User: A histidine on one helix of EspC, an excreted virulence factor from Streptomyces sp. Ag109_O5-10, sits surrounded by a nanobody's loops. What surface does it belong to?
Target: MDMSSREIRMPLGEIVAVLQDLNEFVVSLDRLGSRQAAGTADEHTVVKFIADWDVARRLARARHVISVALDAQLSEEDNAEIDALCDQGHFYGTDGATSPSTDQSG
Starting nanobody: QVQLQESGGGLEQPGGSLRLSCATSGVVFEIDIVGWYRQAPGKQRELVATFDDFLPPKYADFVEGRFTISRDNAKNTVYLQMNGLRPEDTAVYYCHARAWLEGSIRPRHYWGQGTQVTVSS

Here is the predicted structure of the unmutated complex.
Amino acid sequence: MDMSSREIRMPLGEIVAVLQDLNEFVVSLDRLGSRQAAGTADEHTVVKFIADWDVARRLARARHVISVALDAQLSEEDNAEIDALCDQGHFYGTDGATSPSTDQSG
Amino acid sequence: QVQLQESGGGLEQPGGSLRLSCATSGVVFEIDIVGWYRQAPGKQRELVATFDDFLPPKYADFVEGRFTISRDNAKNTVYLQMNGLRPEDTAVYYCHARAWLEGSIRPRHYWGQGTQVTVSS
């Protein structure tokens, strides 16, 4: 399947809502990075941002909107091919240096 | 991996009420859509109601305000409150869940075995 020739339609309102969330996170994380470099923010500041700005749920919404469009417009086989074409993610874990992700080996 | 167990079906009189429950279990990262579908003999399975984590609940036109879907995340259970039952509501009712498994960029779709609702004339 040629990914570059496939098109998925999404309501413009949903696209704009996702873009707004992503832009707020990009700008906010850039500012937090600058504050950490300047010594005016730390790990607790970042954790508070993630909680207070509902970052996890807003990112889950963005994923939801995209995946619903894919479900509606692609066959099961095409969706499985997309999953297979993407690398297994590297997910942040709580382990030290020896086990950054426990799900990589299966 | 995700298992759905429906309950609460049975025989009821027209105008009566039933509450269907669907308990979800298994190892998942997130369930973002749950819903109820129904299938009468000789007919296609059709949507009744969906509960979406990010959008208002949706109902089929034939529901006409008689059914309400709700979710109790603490109990991992979704409900369908069915009021004003009619003989045409007679069907097997299926619970549906769309769930994310860790490590995949695609959600998976799961179905229960169904619970019979019968509304006598």
């Amino acid at each position: 399947m040629d990914m570059s020739s496939r098109e998925i339609r999404m309501p413009l309102g949903e696209i704009v809502a996702v873009l707004q969330d992503l832009n707020e996170f990009v700008v906010s994380l850039d500012r937090l990075g600058s504050r950490q470099a300047a010594g005016t923010a730390d790990e607790h500041t970042v954790v508070k941002f993630i909680a207070d700005w509902d970052v996890a749920r807003r990112l889950a919404r963005a994923r939801h909107v995209i995946s619903v469009a894919l479900d509606a417009q692609l066959s099961e086989e095409d969706n499985a091919e997309i999953d297979a074409l993407c690398d297994q993610g590297h997910f942040y874990g709580t382990d030290g240096a020896t086990s950054p992700s426990t799900d990589q080996s299966g | 991996q995700v298992q759905l167990q429906e309950s609460g079906g049975g025989l009821e009189q027209p105008g009566g009420s039933l509450r269907l429950s669907c308990a979800t279990s298994g190892v998942v990262f997130e369930i973002d859509i749950v819903g109820w579908y129904r299938q009468a003999p000789g007919k296609q399975r059709e949507l009744v109601a969906t509960f979406d984590d990010f959008l208002p609940p949706k109902y089929a036109d034939f529901v006409e305000g008689r059914f309400t879907i709700s979710r109790d995340n603490a109990k991992n259970t979704v409900y369908l409150q069915m009021n004003g039952l009619r003989p045409e509501d007679t069907a097997v009712y299926y619970c549906h869940a769309r769930a994310w498994l860790e490590g995949s960029i695609r959600p998976r779709h799961y179905w229960g075995q169904g619970t019979q609702v019968t509304v006598s004339s």

Expert: That is the target's H64, on a helical face running from basic R57, R61 and R63 to acidic D71, E76 and D83. Numbering is sequential along each chain, not by an antibody scheme. All structures and binding effects here are computed, and none is measured.

User: Each step changes the nanobody, starting from the best design so far. Its R98, in CDR3, hydrogen-bonds to and rests against target S67, and salt-bridges D71. Is binding better with R98→K?

Expert: No, predicted worse, and the model cannot place the binder reliably. Lysine keeps the charge, but probably cannot serve both partners as arginine's broad tip does.

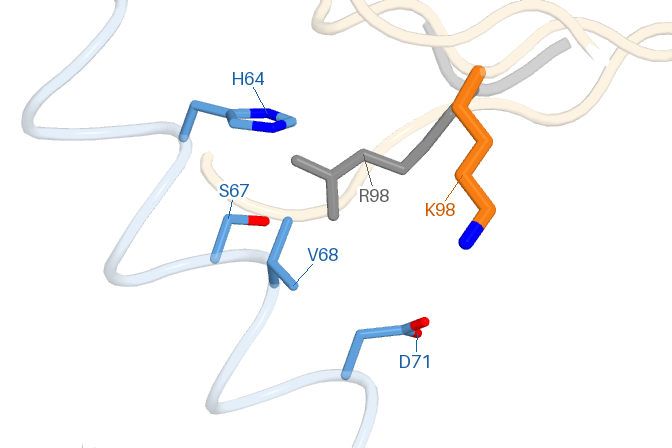
R98→K near target H64, S67, V68 and D71, with the old side chain gray, the new orange and target residues blue. Here and below, any dashes link polar atoms that lie close in one sampled model; some don't hold up in repeat predictions, and the text doesn't count them.

User: In CDR3, A99 has no steady contact and R108 salt-bridges target D83. A99→I with R108→F: gain, loss or wash?

Expert: A predicted gain, so both stay. I99 makes no contact and F108 only grazes D83. Binder R106 takes over the salt bridge, while S104 and I105 lose their hold on D83. These contacts don't explain the gain.

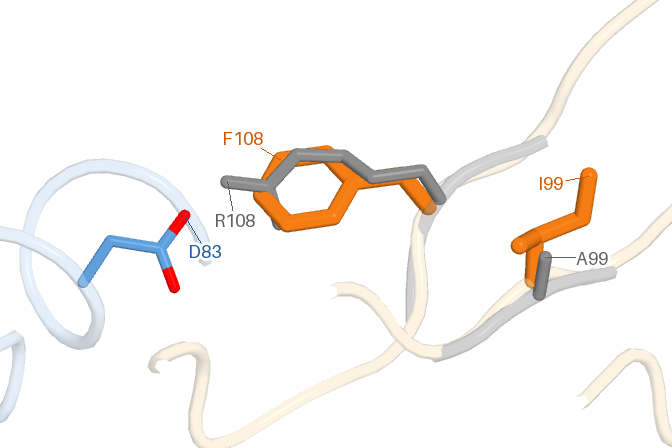
R108→F and A99→I, with target D83.

User: I33 in CDR1 rests on target H64, and F54 in CDR2 covers R57, A60, R61 and H64. Would I33→T with F54→Y tighten or loosen the grip?

Expert: Loosen it, by prediction, leaving the placement uncertain. Both add polarity around H64, and either could be responsible.

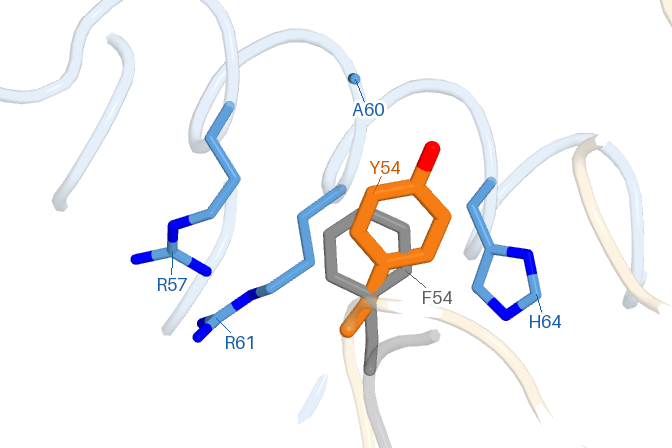
F54→Y beside target R57, A60, R61 and H64.

User: R106 in CDR3 lies against target N79 and D83, salt-bridging the latter. Is binding better with R106→E?

Expert: No, predicted far worse, with no dependable binding arrangement. Glutamate likely turns attraction to this acidic patch into repulsion.

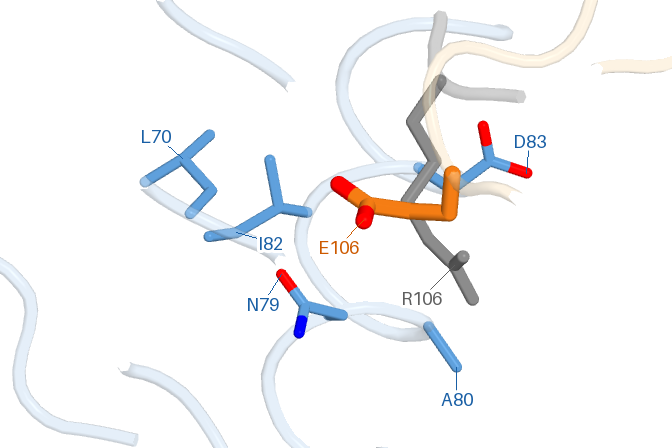
R106→E among target L70, N79, A80, I82 and D83.

User: Next along, P107 sits against target S67, and F108 grazes D83. P107→G with F108→L: gain, loss or wash?

Expert: A large predicted loss, and the docking becomes unclear. Glycine may slacken the loop, though leucine's part cannot be separated.

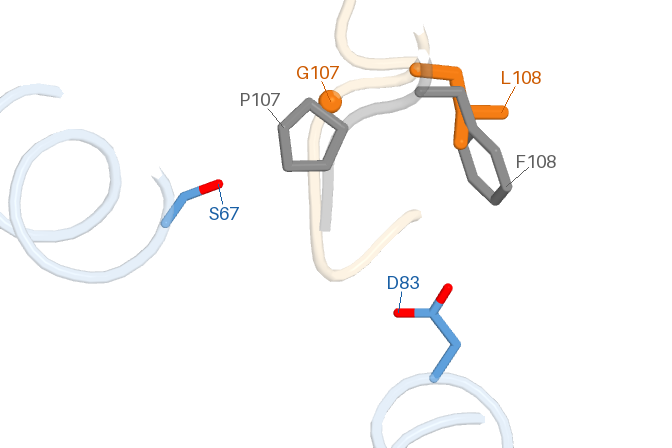
P107→G and F108→L, with target S67 and D83.

User: I33 rests on target H64, and G103 in CDR3 skims D87 and F91. Would I33→L with G103→R tighten or loosen things?

Expert: Loosen them greatly, the model predicts, and it finds no convincing fit. Different branching beside H64 or new bulk in CDR3 could be the cause.

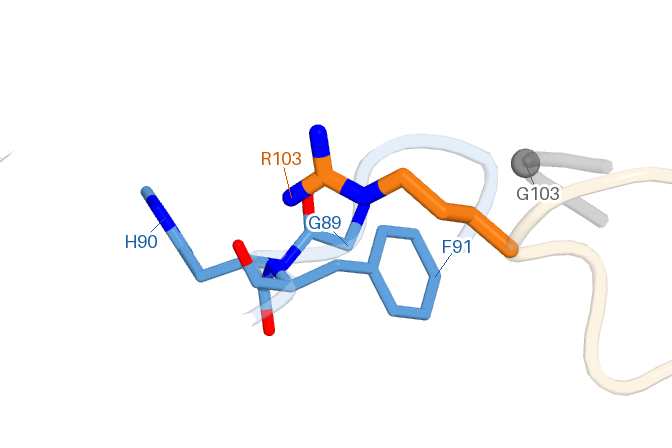
G103→R near target G89, H90 and F91, with the variant overlaid on the earlier design's pose.

User: S104 in CDR3 currently has no steady contact. Is binding better with S104→H?

Expert: Yes, predicted better, and it is kept. H104 hydrogen-bonds to target D83 and lies against it, binder I105 regains its D83 contacts, and R106 moves its salt bridge to target E76. The longer polar side chain seems to anchor the loop.

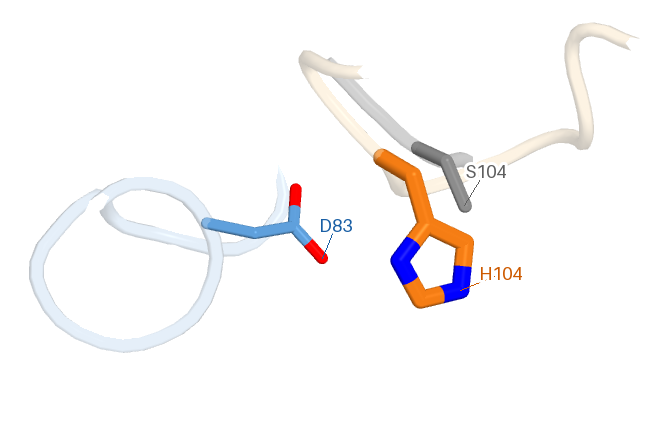
S104→H beside target D83.

User: The binder's P57, in CDR2, and G103 now hold nothing steadily. P57→T with G103→N: gain, loss or wash?

Expert: A predicted loss. T57 stays clear and N103 settles against target F91, which doesn't account for the drop.

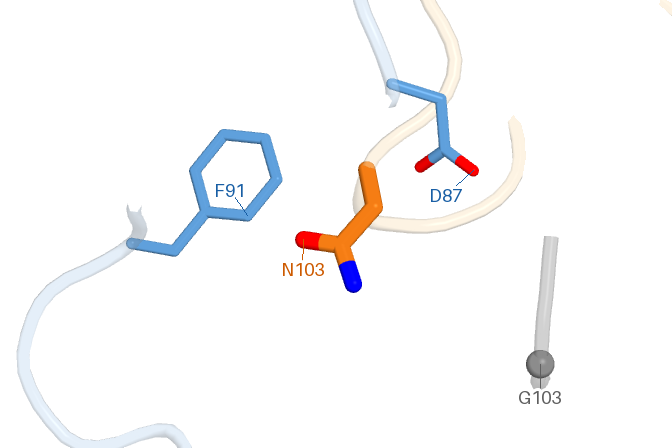
G103→N near target D87 and F91, with the old binder overlaid on the new pose.

User: F54 still covers target R57, A60, R61 and H64. Would F54→Y alone tighten or loosen the grip?

Expert: Neither, the prediction suggests, so F54 stays. Tyrosine covers the same residues, so the ring seems to do the work. That casts suspicion on I33→T in the earlier pair, though the background has since changed.

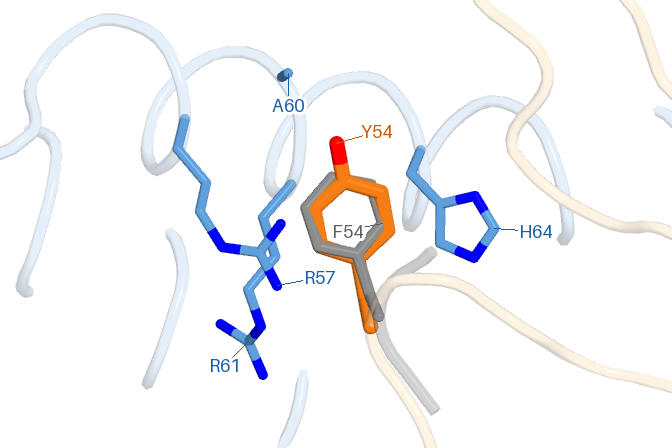
F54→Y against target R57, A60, R61 and H64.

User: Binder P57 and G103 remain out of contact, and P107 brushes target S67 and D71. Is binding better with P57→T, G103→N and P107→A?

Expert: Yes, predicted better, and all three carry forward. N103 grazes target C86, A107 brushes S67, and binder R98 adds a hydrogen bond to S67's backbone and contact with V68. The first two swaps lost without P107→A, so alanine makes the difference here, perhaps by letting R98 seat closer.

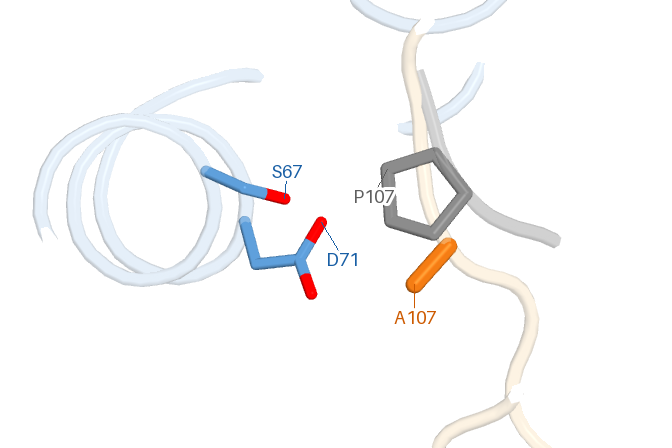
P107→A near target S67 and D71.

User: R98 now engages target S67, V68 and D71, while N103 grazes C86. R98→L with N103→D: gain, loss or wash?

Expert: A heavy predicted loss, without a trustworthy placement. Leucine cannot supply arginine's polar bonds, and aspartate brings negative charge toward an acidic region. Both may contribute.

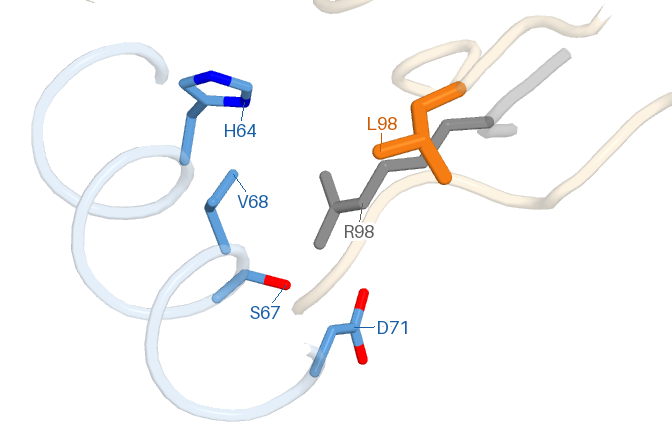
R98→L near target H64, S67, V68 and D71.

User: L55 in CDR2 skims target E14, binder T57 holds nothing, and H104 bonds to and rests on D83. Would L55→G, T57→P and H104→S tighten or loosen the grip?

Expert: Loosen it, by prediction. G55 and P57 make no contact, and S104 keeps the hydrogen bond without the close packing. Binder D52 and D53 also lose their bonds to target H64 and R57. This fits histidine's earlier benefit, but isolates no swap.

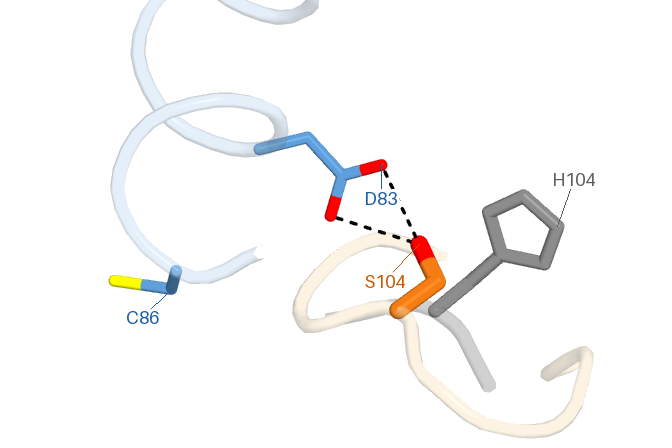
H104→S near target D83 and C86.

User: F29 in CDR1 has no steady contact, and L55 skims target E14. Is binding better with F29→L and L55→G?

Expert: Yes, predicted better, making this the best design so far. Neither new residue holds the target, so the contacts offer no explanation.

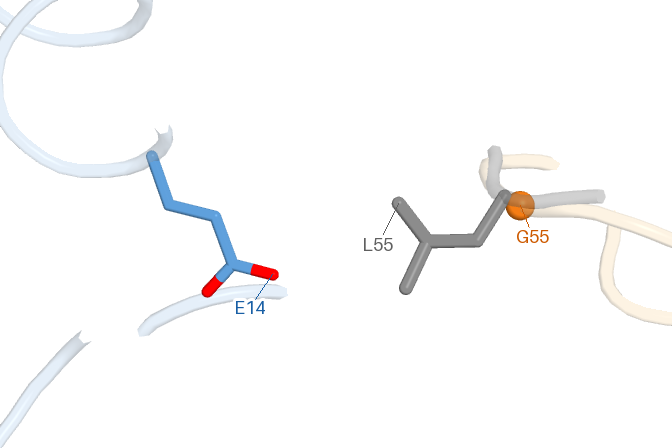
L55→G near target E14.

User: R98 holds target S67, V68 and D71. I105 in CDR3 nestles against I82, D83 and C86, its backbone bonding to D83. R98→S with I105→P: gain, loss or wash?

Expert: A large predicted loss, with the binder's position unresolved. Serine is too short to replace arginine, and proline lacks a backbone NH to donate. Either might suffice.

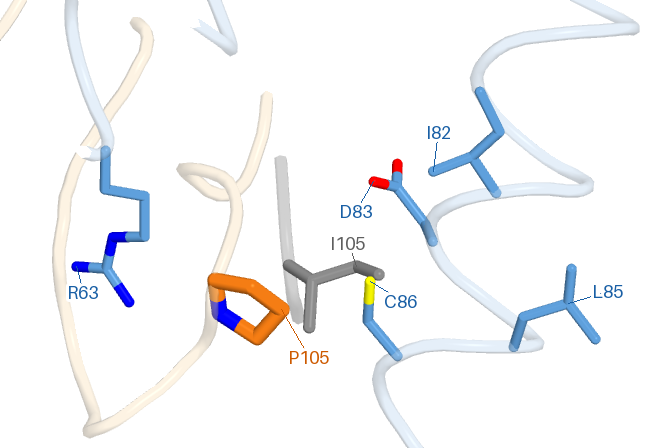
I105→P among target R63, I82, D83, L85 and C86.

User: N103 lightly touches target C86, and A107 does the same to S67. Would N103→G with A107→T tighten or loosen things?

Expert: Loosen them sharply, by prediction. Both light touches persist, but binder R98 shifts against target D71, losing its S67 packing and backbone bond, and R106 loses a salt bridge to D71. Branched threonine may disturb the arginines, though glycine could share the blame.

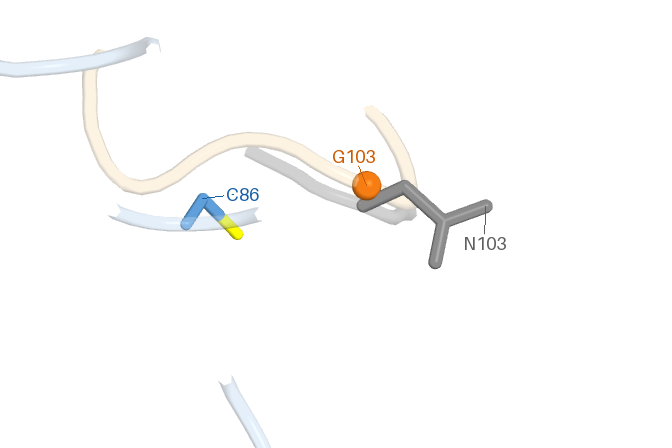
N103→G near target C86.

User: I33 rests on target H64, and D53 in CDR2 makes a backbone hydrogen bond with target R57. Is binding better with I33→T and D53→E?

Expert: No, predicted worse. T33 only grazes H64 and E53 lets go. Binder D52 loses its H64 bond, and R98 part of its hold on S67. Smaller threonine may support H64 poorly, but it isn't tested alone.

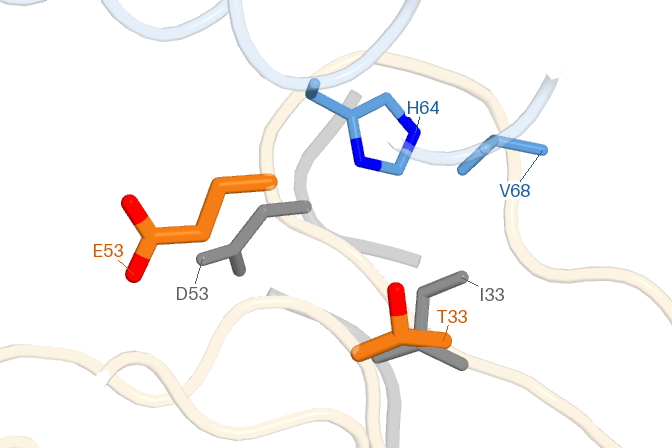
I33→T and D53→E, with target H64 and V68.

User: In CDR3, R98 holds target S67, V68 and D71, H104 holds D83, and H109 hydrogen-bonds to D71. R98→S, H104→K and H109→Y: gain, loss or wash?

Expert: A large predicted loss, and no reliable complex emerges. Both of those D71 partners change along with a D83 anchor, so the likely damage cannot be apportioned.

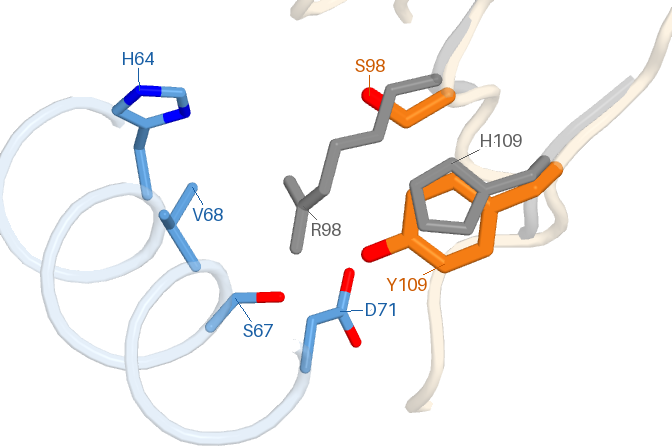
R98→S and H109→Y near target H64, S67, V68 and D71, with the variant overlaid on the earlier design's pose.

User: Which design comes out best overall?

Expert: The one carrying F29→L, L55→G, P57→T, A99→I, G103→N, S104→H, P107→A and R108→F. It is predicted to bind far better than the start, with a confidently modelled interface.
Final nanobody: QVQLQESGGGLEQPGGSLRLSCATSGVVLEIDIVGWYRQAPGKQRELVATFDDFGPTKYADFVEGRFTISRDNAKNTVYLQMNGLRPEDTAVYYCHARIWLENHIRAFHYWGQGTQVTVSS

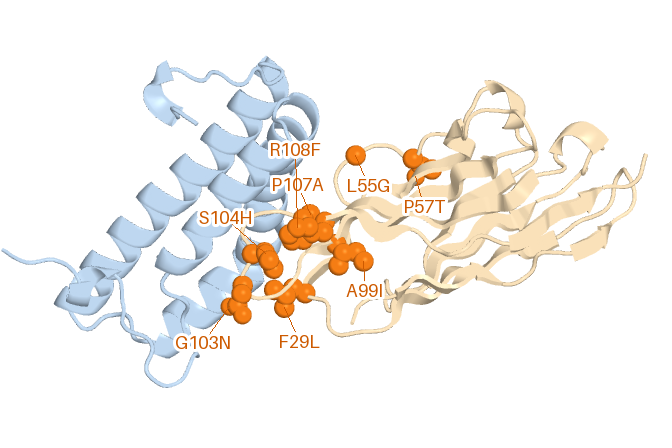
The final complex, with the target pale blue, the binder pale orange and side chains that differ from the start as orange spheres.

User: What does this target want from a binder?

Expert: The predictions favor enclosing target H64 with hydrophobic I33, an aromatic ring at binder position 54, and hydrogen bonds from D32 and D52. Beside it, binder E30 pairs with target R63, and W100 covers R63 and S67.

Toward the acidic end, they favor arginine at binder 98 for target S67 and D71, supported by H109, and at 106 for D71 and E76. Histidine at binder 104 suits target D83, isoleucine at 105 fits against I82 and C86, and alanine suits 107.

They argue against replacing R98, even with lysine, and against negative charge at 106. Changing I33, or putting proline at 105 or glycine or threonine at 107, also looks risky, though those swaps only appear alongside others.